User: The target is a bacterial DUF2185 domain-containing protein.

Target sequence: MKLNDESDNKPVITTRYVLDANSLITYVVYDEDGDWQFFSDEDITESDACVVSVKQILELDDSLNELDLKPGQAAERSDADAPWQTIKQKSSRNNSFAEDDEN

Starting nanobody, numbered sequentially along the chain: QVQLVESGGALVQPGGSLRLSCAASGRTFSASIYRWYRQAPGKEREWVAYIDGDDDSPLYEDSVKGRFTISRDDARNTVYLQMNSLKPEDTAVYYCAAASIRVRYIIQYWGQGTQVTVSS

A model of the two together, with the target as the first chain:
């Protein structure tokens, strides 16, 4: 799925660091549920998550136009000049079995 | 384990209204993002509405914009979907979903669904 082919109004998940502090997006996820997620290098908590549209996130960073990910894939880069590298998503792939994995 | 429980689905006439609720079952958890999805018979599941914790600007799918309102009550760990001006094409199973953020990934929680039927 190319991010640039998504509907402009489709919601995506990012952080207040990306939106309010102009932090560089360095990690992008296209998860098994079809949600796009955009992270910078900061450690985050529950209160840091934000929802914006595909249109809004594309306006922040032109390099995102080159992203083409399958469900369960991610992309990462080390800095603004580095190319995006496709990897497997690092997060849990299971739905509700967090009780056994929370340690 | 955490489960989300939807309620409020019913049979309603076109032009009617319903309010769906979604609450955590089992144990208390907090989520940064709540969402509603729906799935009509023979169709893929589609997003309906998203809301985060700090944002007064929820996002809506175009066909429901102006008719549906998502809201959250963090004191009760509950999210709502107010559905007005219902149409036959709104007939679907409605699912609640929540996302908790862990460092660089999101844990997804899904409900079992509640049936909404709009017909005369």
């Amino acid at each position: 799925m190319k991010l640039n082919d998504e509907s402009d109004n489709k919601p995506v998940i990012t952080t207040r660091y990306v939106l309010d502090a102009n932090s560089l997006i360095t990690y992008v996820v296209y998860d098994e549920d079809g949600d796009w997620q955009f992270f910078s290098d900061e450690d985050i908590t529950e209160s840091d998550a934000c929802v914006v549209s595909v249109k809004q996130i594309l306006e922040l960073d032109d390099s995102l136009n080159e992203l083409d990910l399958k469900p369960g894939q991610a992309a990462e880069r080390s800095d603004a000049d580095a190319p995006w590298q496709t990897i497997k998503q690092k997060s849990s792939r299971n739905n509700s079995f967090a009780e056994d994995d929370e340690n | 384990q955490v489960q989300l429980v939807e309620s409020g689905g019913a049979l309603v006439q076109p032009g009617g209204s319903l309010r769906l609720s979604c609450a955590a079952s089992g144990r208390t958890f907090s989520a940064s993002i709540y969402r509603w999805y729906r799935q009509a018979p023979g169709k893929e599941r589609e997003w309906v509405a998203y809301i985060d914790g700090d944002d007064d600007s929820p996002l809506y799918e175009d066909s429901v914009k102006g008719r549906f309102t998502i809201s959250r009550d963090d004191a009760r760990n509950t999210v709502y979907l107010q559905m007005n001006s219902l149409k036959p094409e709104d007939t679907a199973v409605y699912y609640c979903a929540a996302a908790s953020i862990r460092v660089r990934y999101i844990i997804q929680y899904w409900g079992q669904g509640t049936q909404v039927t709009v017909s005369s």

Model: Each effect reflects how a structure prediction model rates the interface, so structures and outcomes alike are computed, not measured.

User: What does I33L/S100T do to the nanobody?

Model: I33 in CDR1 and S100 in CDR3 have no assignable contacts, because the starting design has no reliable placement on the target. Predicted affinity falls. The variant cannot be placed either, so the cause is unclear, and the start remains the running best.

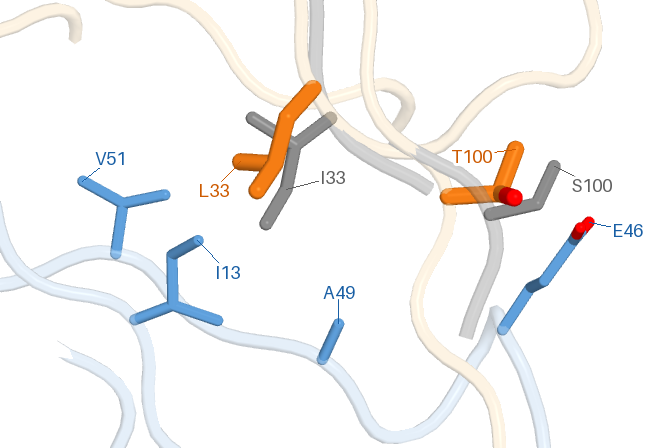
I33L/S100T with target I13, E46, A49 and V51, showing old side chains in gray, new ones in orange and target residues in blue. The close-ups each come from a single predicted structure, whose polar contacts are dashed; the text counts only contacts that most of the models share.

User: What about I33V/L59I?

Model: Like I33, L59 in CDR2 has no defined partner in the starting design. Predicted affinity stays about level. These conservative hydrophobic swaps leave the pose uncertain, and neither is carried forward.

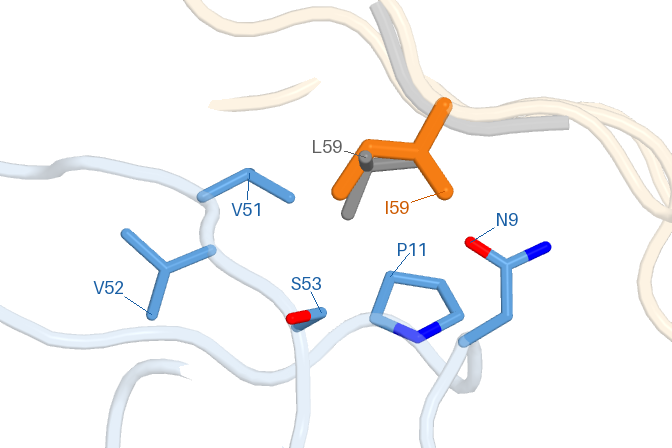
L59I with target N9, P11, V51, V52 and S53.

User: And I101R/I107H?

Model: This step puts polar side chains in place of two CDR3 isoleucines whose contacts are unknown. It gives a predicted loss. There is still no dependable pose to explain why, and the start stays.

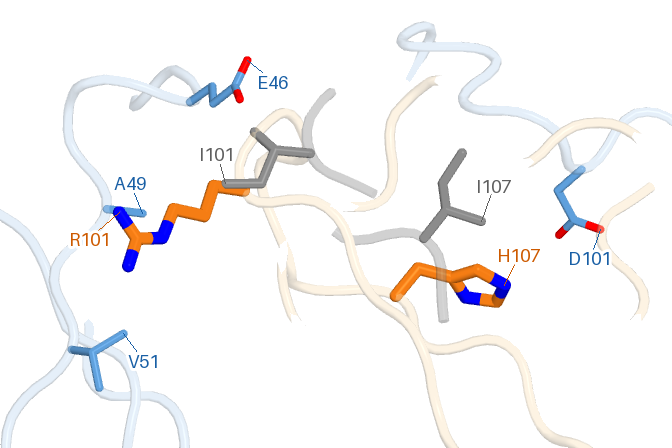
I101R/I107H with target E46, A49, V51 and D101, the old binder overlaid on the new pose.

User: How does V103R/Y105V fare?

Model: V103 and Y105, also in CDR3, have no established contacts. Predicted affinity rises, making this the running best. The nanobody now adopts a defined pose, with a backbone-to-backbone hydrogen bond from R103 to target I44, while V105 just grazes target S91. Arginine may suit the acidic stretch around target I44, or the smaller valine may help the loop fit, but this step cannot separate the two.

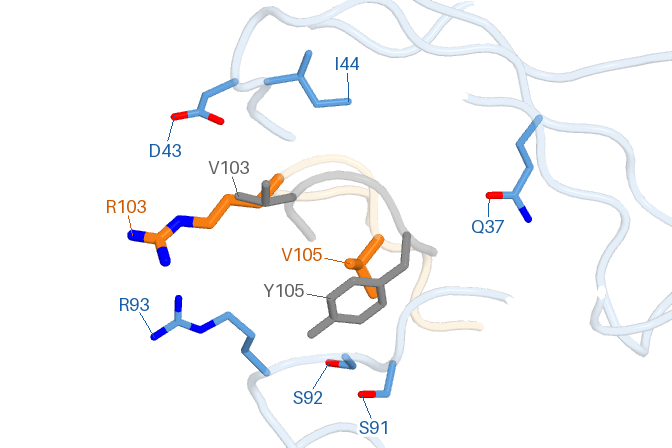
V103R/Y105V with target Q37, D43, I44, S91, S92 and R93.

User: From there, what does R103F do?

Model: It replaces the arginine whose backbone pairs with target I44. The result is a predicted loss, so R103 stays. F103 finds no lasting contact, and binder R104 stops resting on target F39. Phenylalanine could in principle make the same backbone bond, which suggests that the arginine side chain helps position the loop.

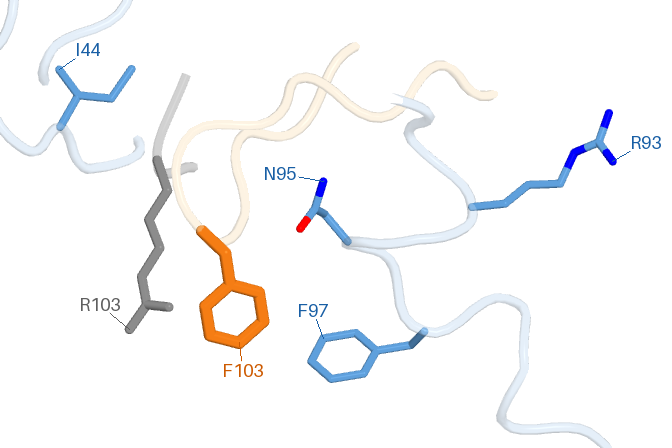
R103F with target I44, R93, N95 and F97.

User: What happens with Y50K/R104N?

Model: Y50 in CDR2 lies against target P11 and V51 and hydrogen-bonds to D35. R104 in CDR3 contacts target F39 and D41 and forms a salt bridge with D43. Predicted affinity falls sharply, and the pose becomes uncertain. Removing either the aromatic packing or the charge pair could be responsible, and both mutations are dropped.

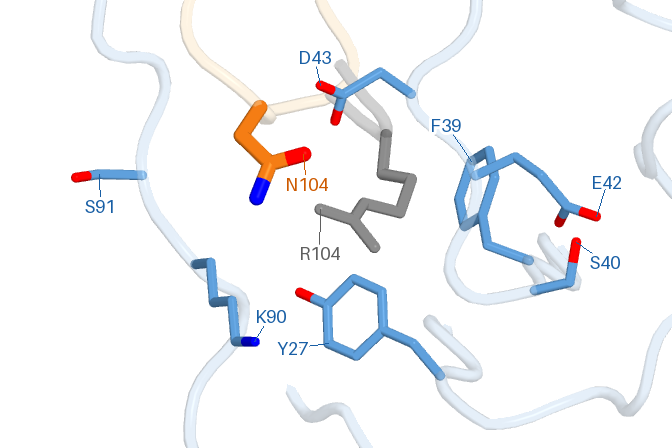
R104N with target Y27, F39, S40 and D43, the variant overlaid on the earlier design's pose.

User: And I33M/Y50F?

Model: Binder I33 sits on a hydrophobic patch of target I13, A49 and V51, while Y50 meets target P11, V51 and D35. A large predicted loss follows, leaving the running best unchanged. The variant has no reliable pose. Phenylalanine lacks the hydroxyl that can bond to target D35, and flexible methionine may fit the patch poorly, though neither effect is isolated.

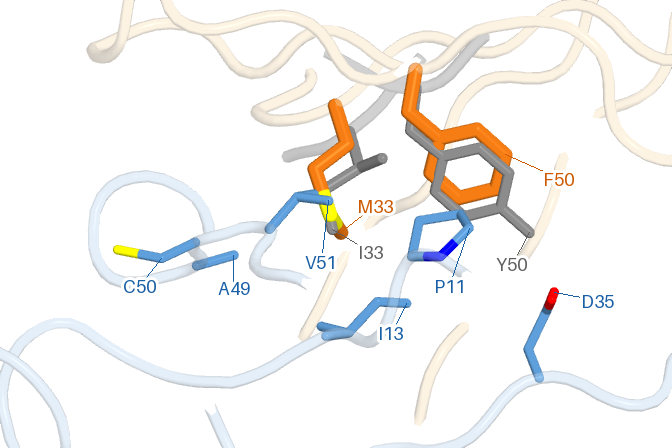
I33M/Y50F with target P11, I13, D35, A49, C50 and V51.

User: What comes of S30K/Q108N?

Model: S30 in CDR1 only brushes target E46, and Q108 in CDR3 hydrogen-bonds to target D31. This is a predicted gain, and both mutations join the running best. K30 lies against target E46, N108 lightly touches target D31 and D33, and binder R104 picks up target Y27. A longer, positive side chain beside a glutamate plausibly helps, but the shorter amide at 108 may also contribute.

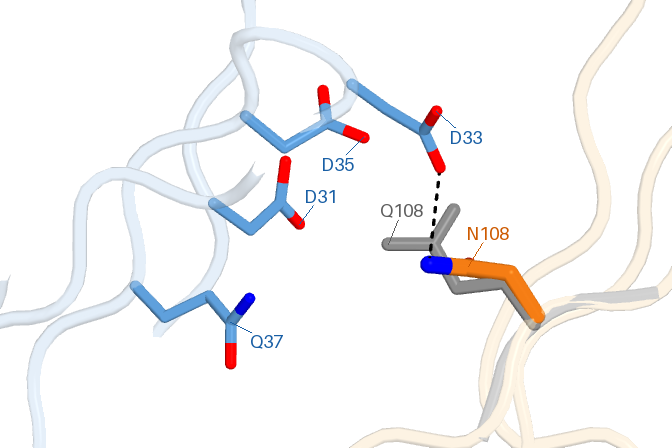
Q108N with target D31, D33, D35 and Q37.

User: How about S32H/I106T?

Model: S32 in CDR1 nestles against target E46 and hydrogen-bonds to its backbone, while I106 in CDR3 rests on target Q37. Predicted affinity falls steeply, so neither mutation is kept. H32 contacts target E46, S47 and A49, bonding to the A49 backbone, and T106 adds a hydrogen bond to target Q37. However, the backbone pairings of binder I101 and R103 with target E46 and I44 disappear, as does the K30 contact. The new interactions apparently fail to make up for those.

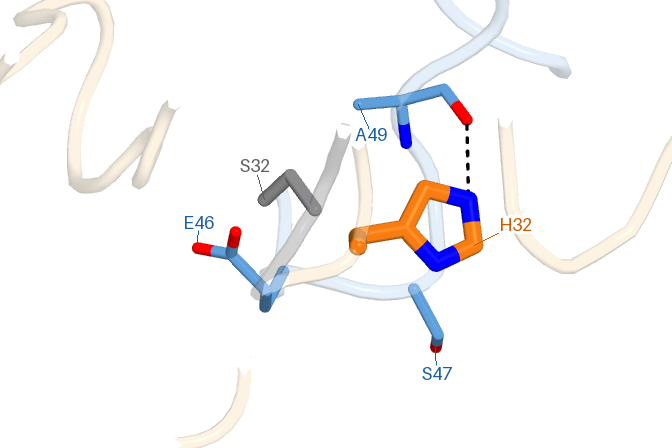
S32H with target E46, S47 and A49.

User: What does I33V/R102G do?

Model: I33 covers target I13, A49 and V51, whereas R102 in CDR3 only skims target I44 and E46. The pair brings a predicted loss and is set aside. V33 no longer reaches target A49, and G102 retains just a faint contact with target I44. Elsewhere, binder Y60 loses a hydrogen bond to target N9, although I106 and N108 gain contacts. Thinner hydrophobic packing or a floppier, less positive CDR3 could account for the result.

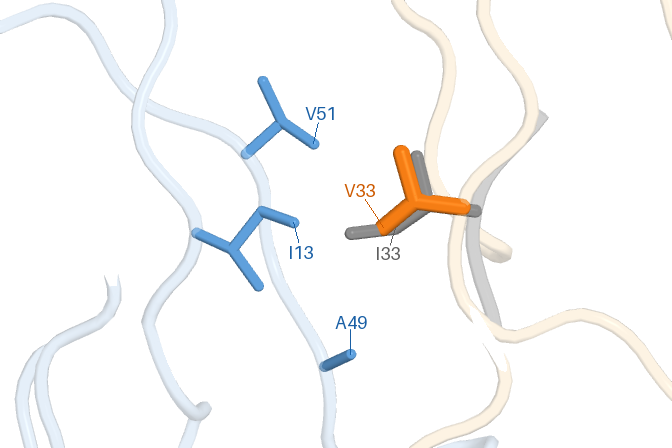
I33V with target I13, A49 and V51.

User: And R35H/I106H?

Model: R35 in CDR1 forms a salt bridge with target D35, and I106 leans on target Q37. The predicted loss is large, and the running best stands. No clear pose remains. Histidine is shorter than arginine and mostly neutral, so it probably cannot sustain the salt bridge, and its polar ring may also be a poor substitute at 106.

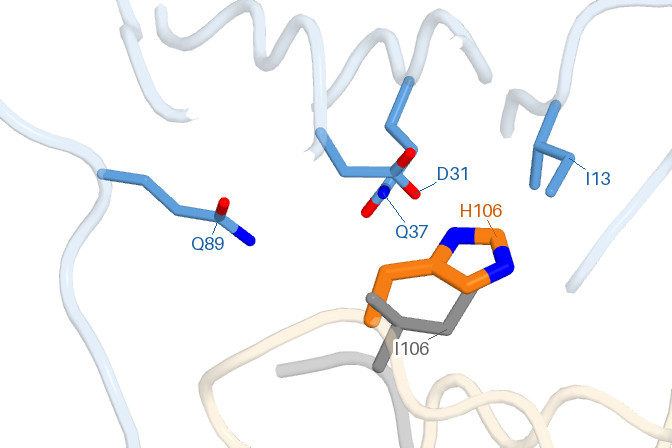
I106H with target I13, D31, Q37 and Q89, the variant overlaid on the earlier design's pose.

User: What about Y50S alone?

Model: The tyrosine spans target P11 and V51 and hydrogen-bonds to D35. Predicted affinity falls a long way, so Y50 is retained. The variant cannot be placed with confidence. Serine has a hydroxyl too, but likely lacks both the reach to deliver it and the surface to cover the hydrophobic residues.

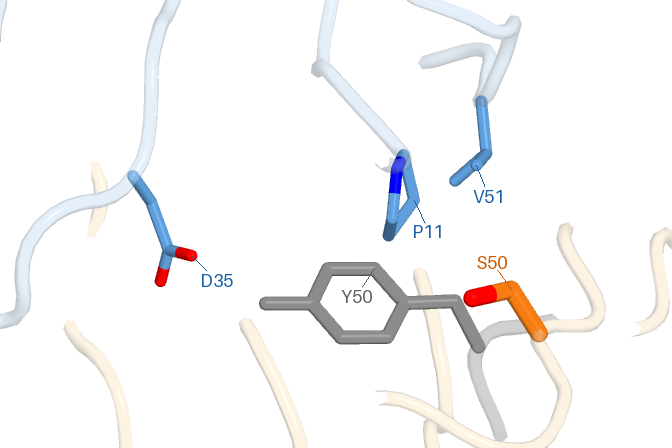
Y50S with target P11, D35 and V51.

User: What about A99Y alone?

Model: A99 in CDR3 makes no consistent contact with the target. There is a large predicted gain, and this becomes the running best. Y99 lies against target I13 and D35 and hydrogen-bonds to D31 and D35. Binder R35 adds a salt bridge to target D33, and I106 gains target V29 and F39, while R104 lets go of F39. Tyrosine seems to fill unused space, offering a ring to the hydrophobic surface and a hydroxyl to the aspartates.

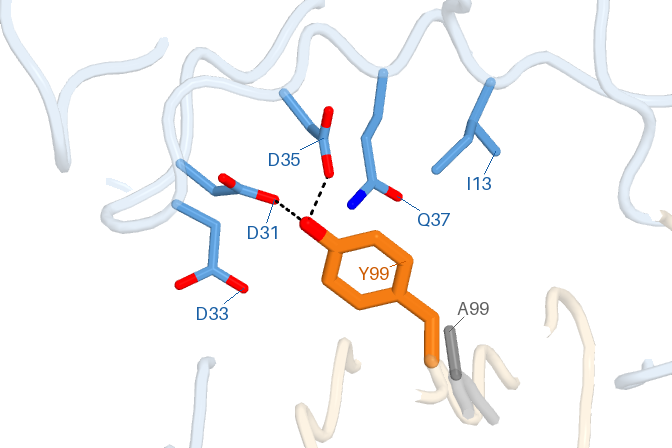
A99Y with target I13, D31, D33, D35 and Q37.

User: How does R35N/N108W fare?

Model: In the running best, R35 bridges to target D33 and D35, while N108 hydrogen-bonds to target D33 and pairs backbones with R93 and N95. Predicted affinity falls heavily, and both mutations are discarded. The pose is no longer defined. Asparagine cannot supply the positive charge, and tryptophan may be too bulky at 108, so either could be the cause.

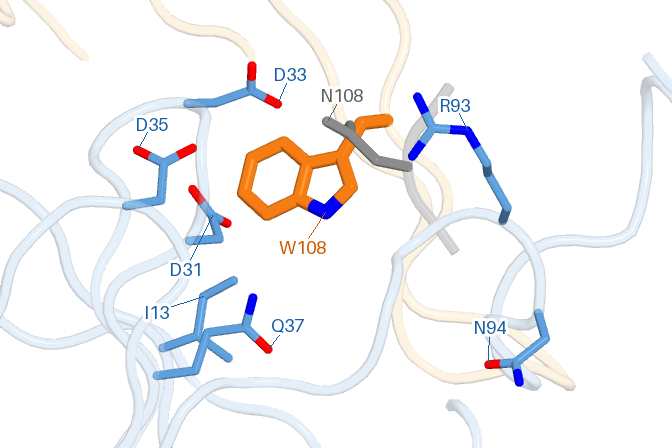
N108W with target D31, D33, D35, Q37, R93 and N94.

User: And S32A/N108Y?

Model: S32 bonds to the backbone of target E46, and N108 links target D33, R93 and N95. This step gives a large predicted loss and is not kept. A32 still touches target E46 but without the hydrogen bond, and Y108 bonds to target D31 and Q37 instead. The pose shifts, breaking the salt bridge from binder R35 to target D33. The missing serine hydroxyl, the added bulk at 108, or both may displace the nanobody.

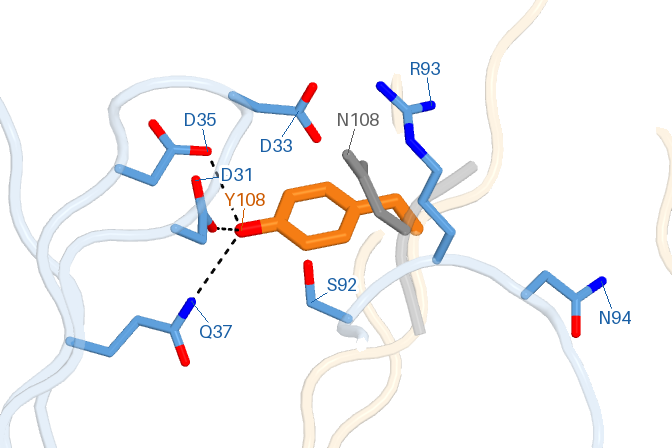
N108Y with target D31, D33, Q37 and R93.

User: What happens with S32L/R103E?

Model: S32 holds target E46 as before, and R103 lies along target D43 while pairing backbones with I44. Predicted affinity falls sharply, so the running best is unchanged. L32 has no stable contact, E103 scarcely reaches target I44, and binder K30 and R102 come away from target E46. Leucine may be too large for its site, and the acidic loop may repel glutamate.

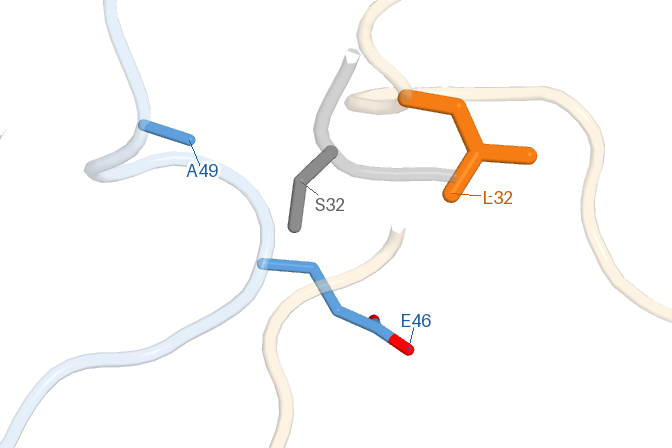
S32L with target E46 and A49.

User: What does R35E/Y99L do?

Model: R35 pairs with target D33 and D35, and Y99 contacts target I13 and bonds to D31 and D35. A large predicted loss rules the pair out. No trustworthy pose emerges. Glutamate would put a negative charge among aspartates and leucine has no hydroxyl to offer them, so both mutations plausibly contribute.

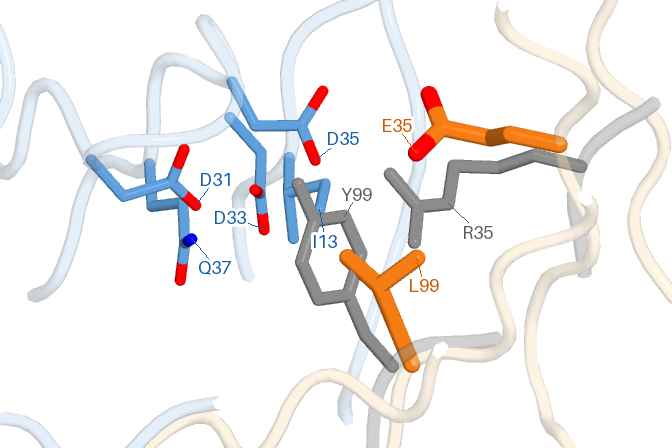
R35E/Y99L with target I13, D31, D33, D35 and Q37.

User: And I107L/Y109H?

Model: In CDR3, I107 rests on target R93 and Y109 on target N95. Predicted affinity falls steeply, and neither mutation is carried forward. Both new residues lack steady contacts, and the pose shifts, separating binder R35 from target D33 and binder I106 from target V29. The original pair probably helps align CDR3 along this target strand.

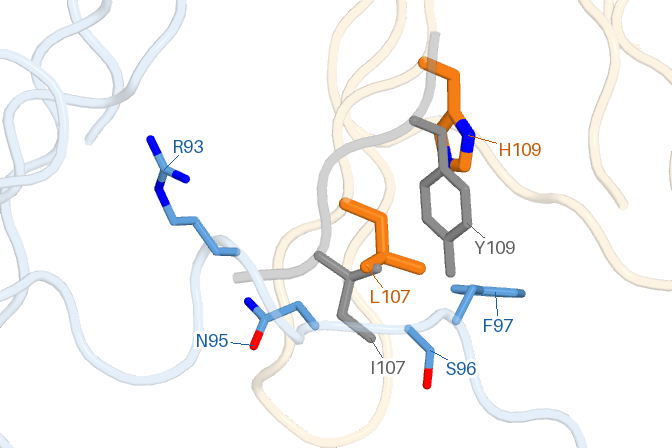
I107L/Y109H with target R93, N95, S96 and F97.

User: Which design is best overall?

Model: It is the one carrying S30K/A99Y/V103R/Y105V/Q108N, with a large predicted gain over the start and a confidently modelled interface.

Its sequence: QVQLVESGGALVQPGGSLRLSCAASGRTFKASIYRWYRQAPGKEREWVAYIDGDDDSPLYEDSVKGRFTISRDDARNTVYLQMNSLKPEDTAVYYCAAYSIRRRVIINYWGQGTQVTVSS

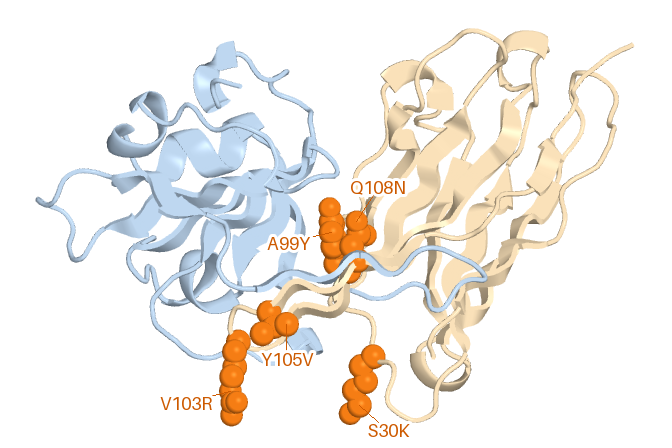
The whole final complex, with the target in pale blue, the binder in pale orange and side chains that differ from the start as orange spheres.

User: What does this target want from a binder?

Model: The predictions favor positive charge and hydrogen-bond donors facing target D31, D33 and D35, supplied by binder R35, Y50, Y99 and N108. Next to these, target P11, I13, A49 and V51 take hydrophobic cover from binder I33, L59 and the two tyrosine rings. Single mutations support tyrosine at 50 and 99, and also arginine at 103. The other preferences are less certain, resting on paired mutations and modelled contacts.

Along the acidic stretch from target D41 to E46, the favored binder has basic residues at 30, 102, 103 and 104, a small hydroxyl-bearing serine at 32, and backbone bonds from 101 and 103. Binder 106 to 109 runs beside target R93 to N95, favoring isoleucines at 106 and 107, a compact amide at 108 and tyrosine at 109.

The predictions argue against removing or reversing the charge at binder 35 or 103, shrinking Y50, adding bulk at 32 or 108, and trading backbone pairing for extra side-chain contacts.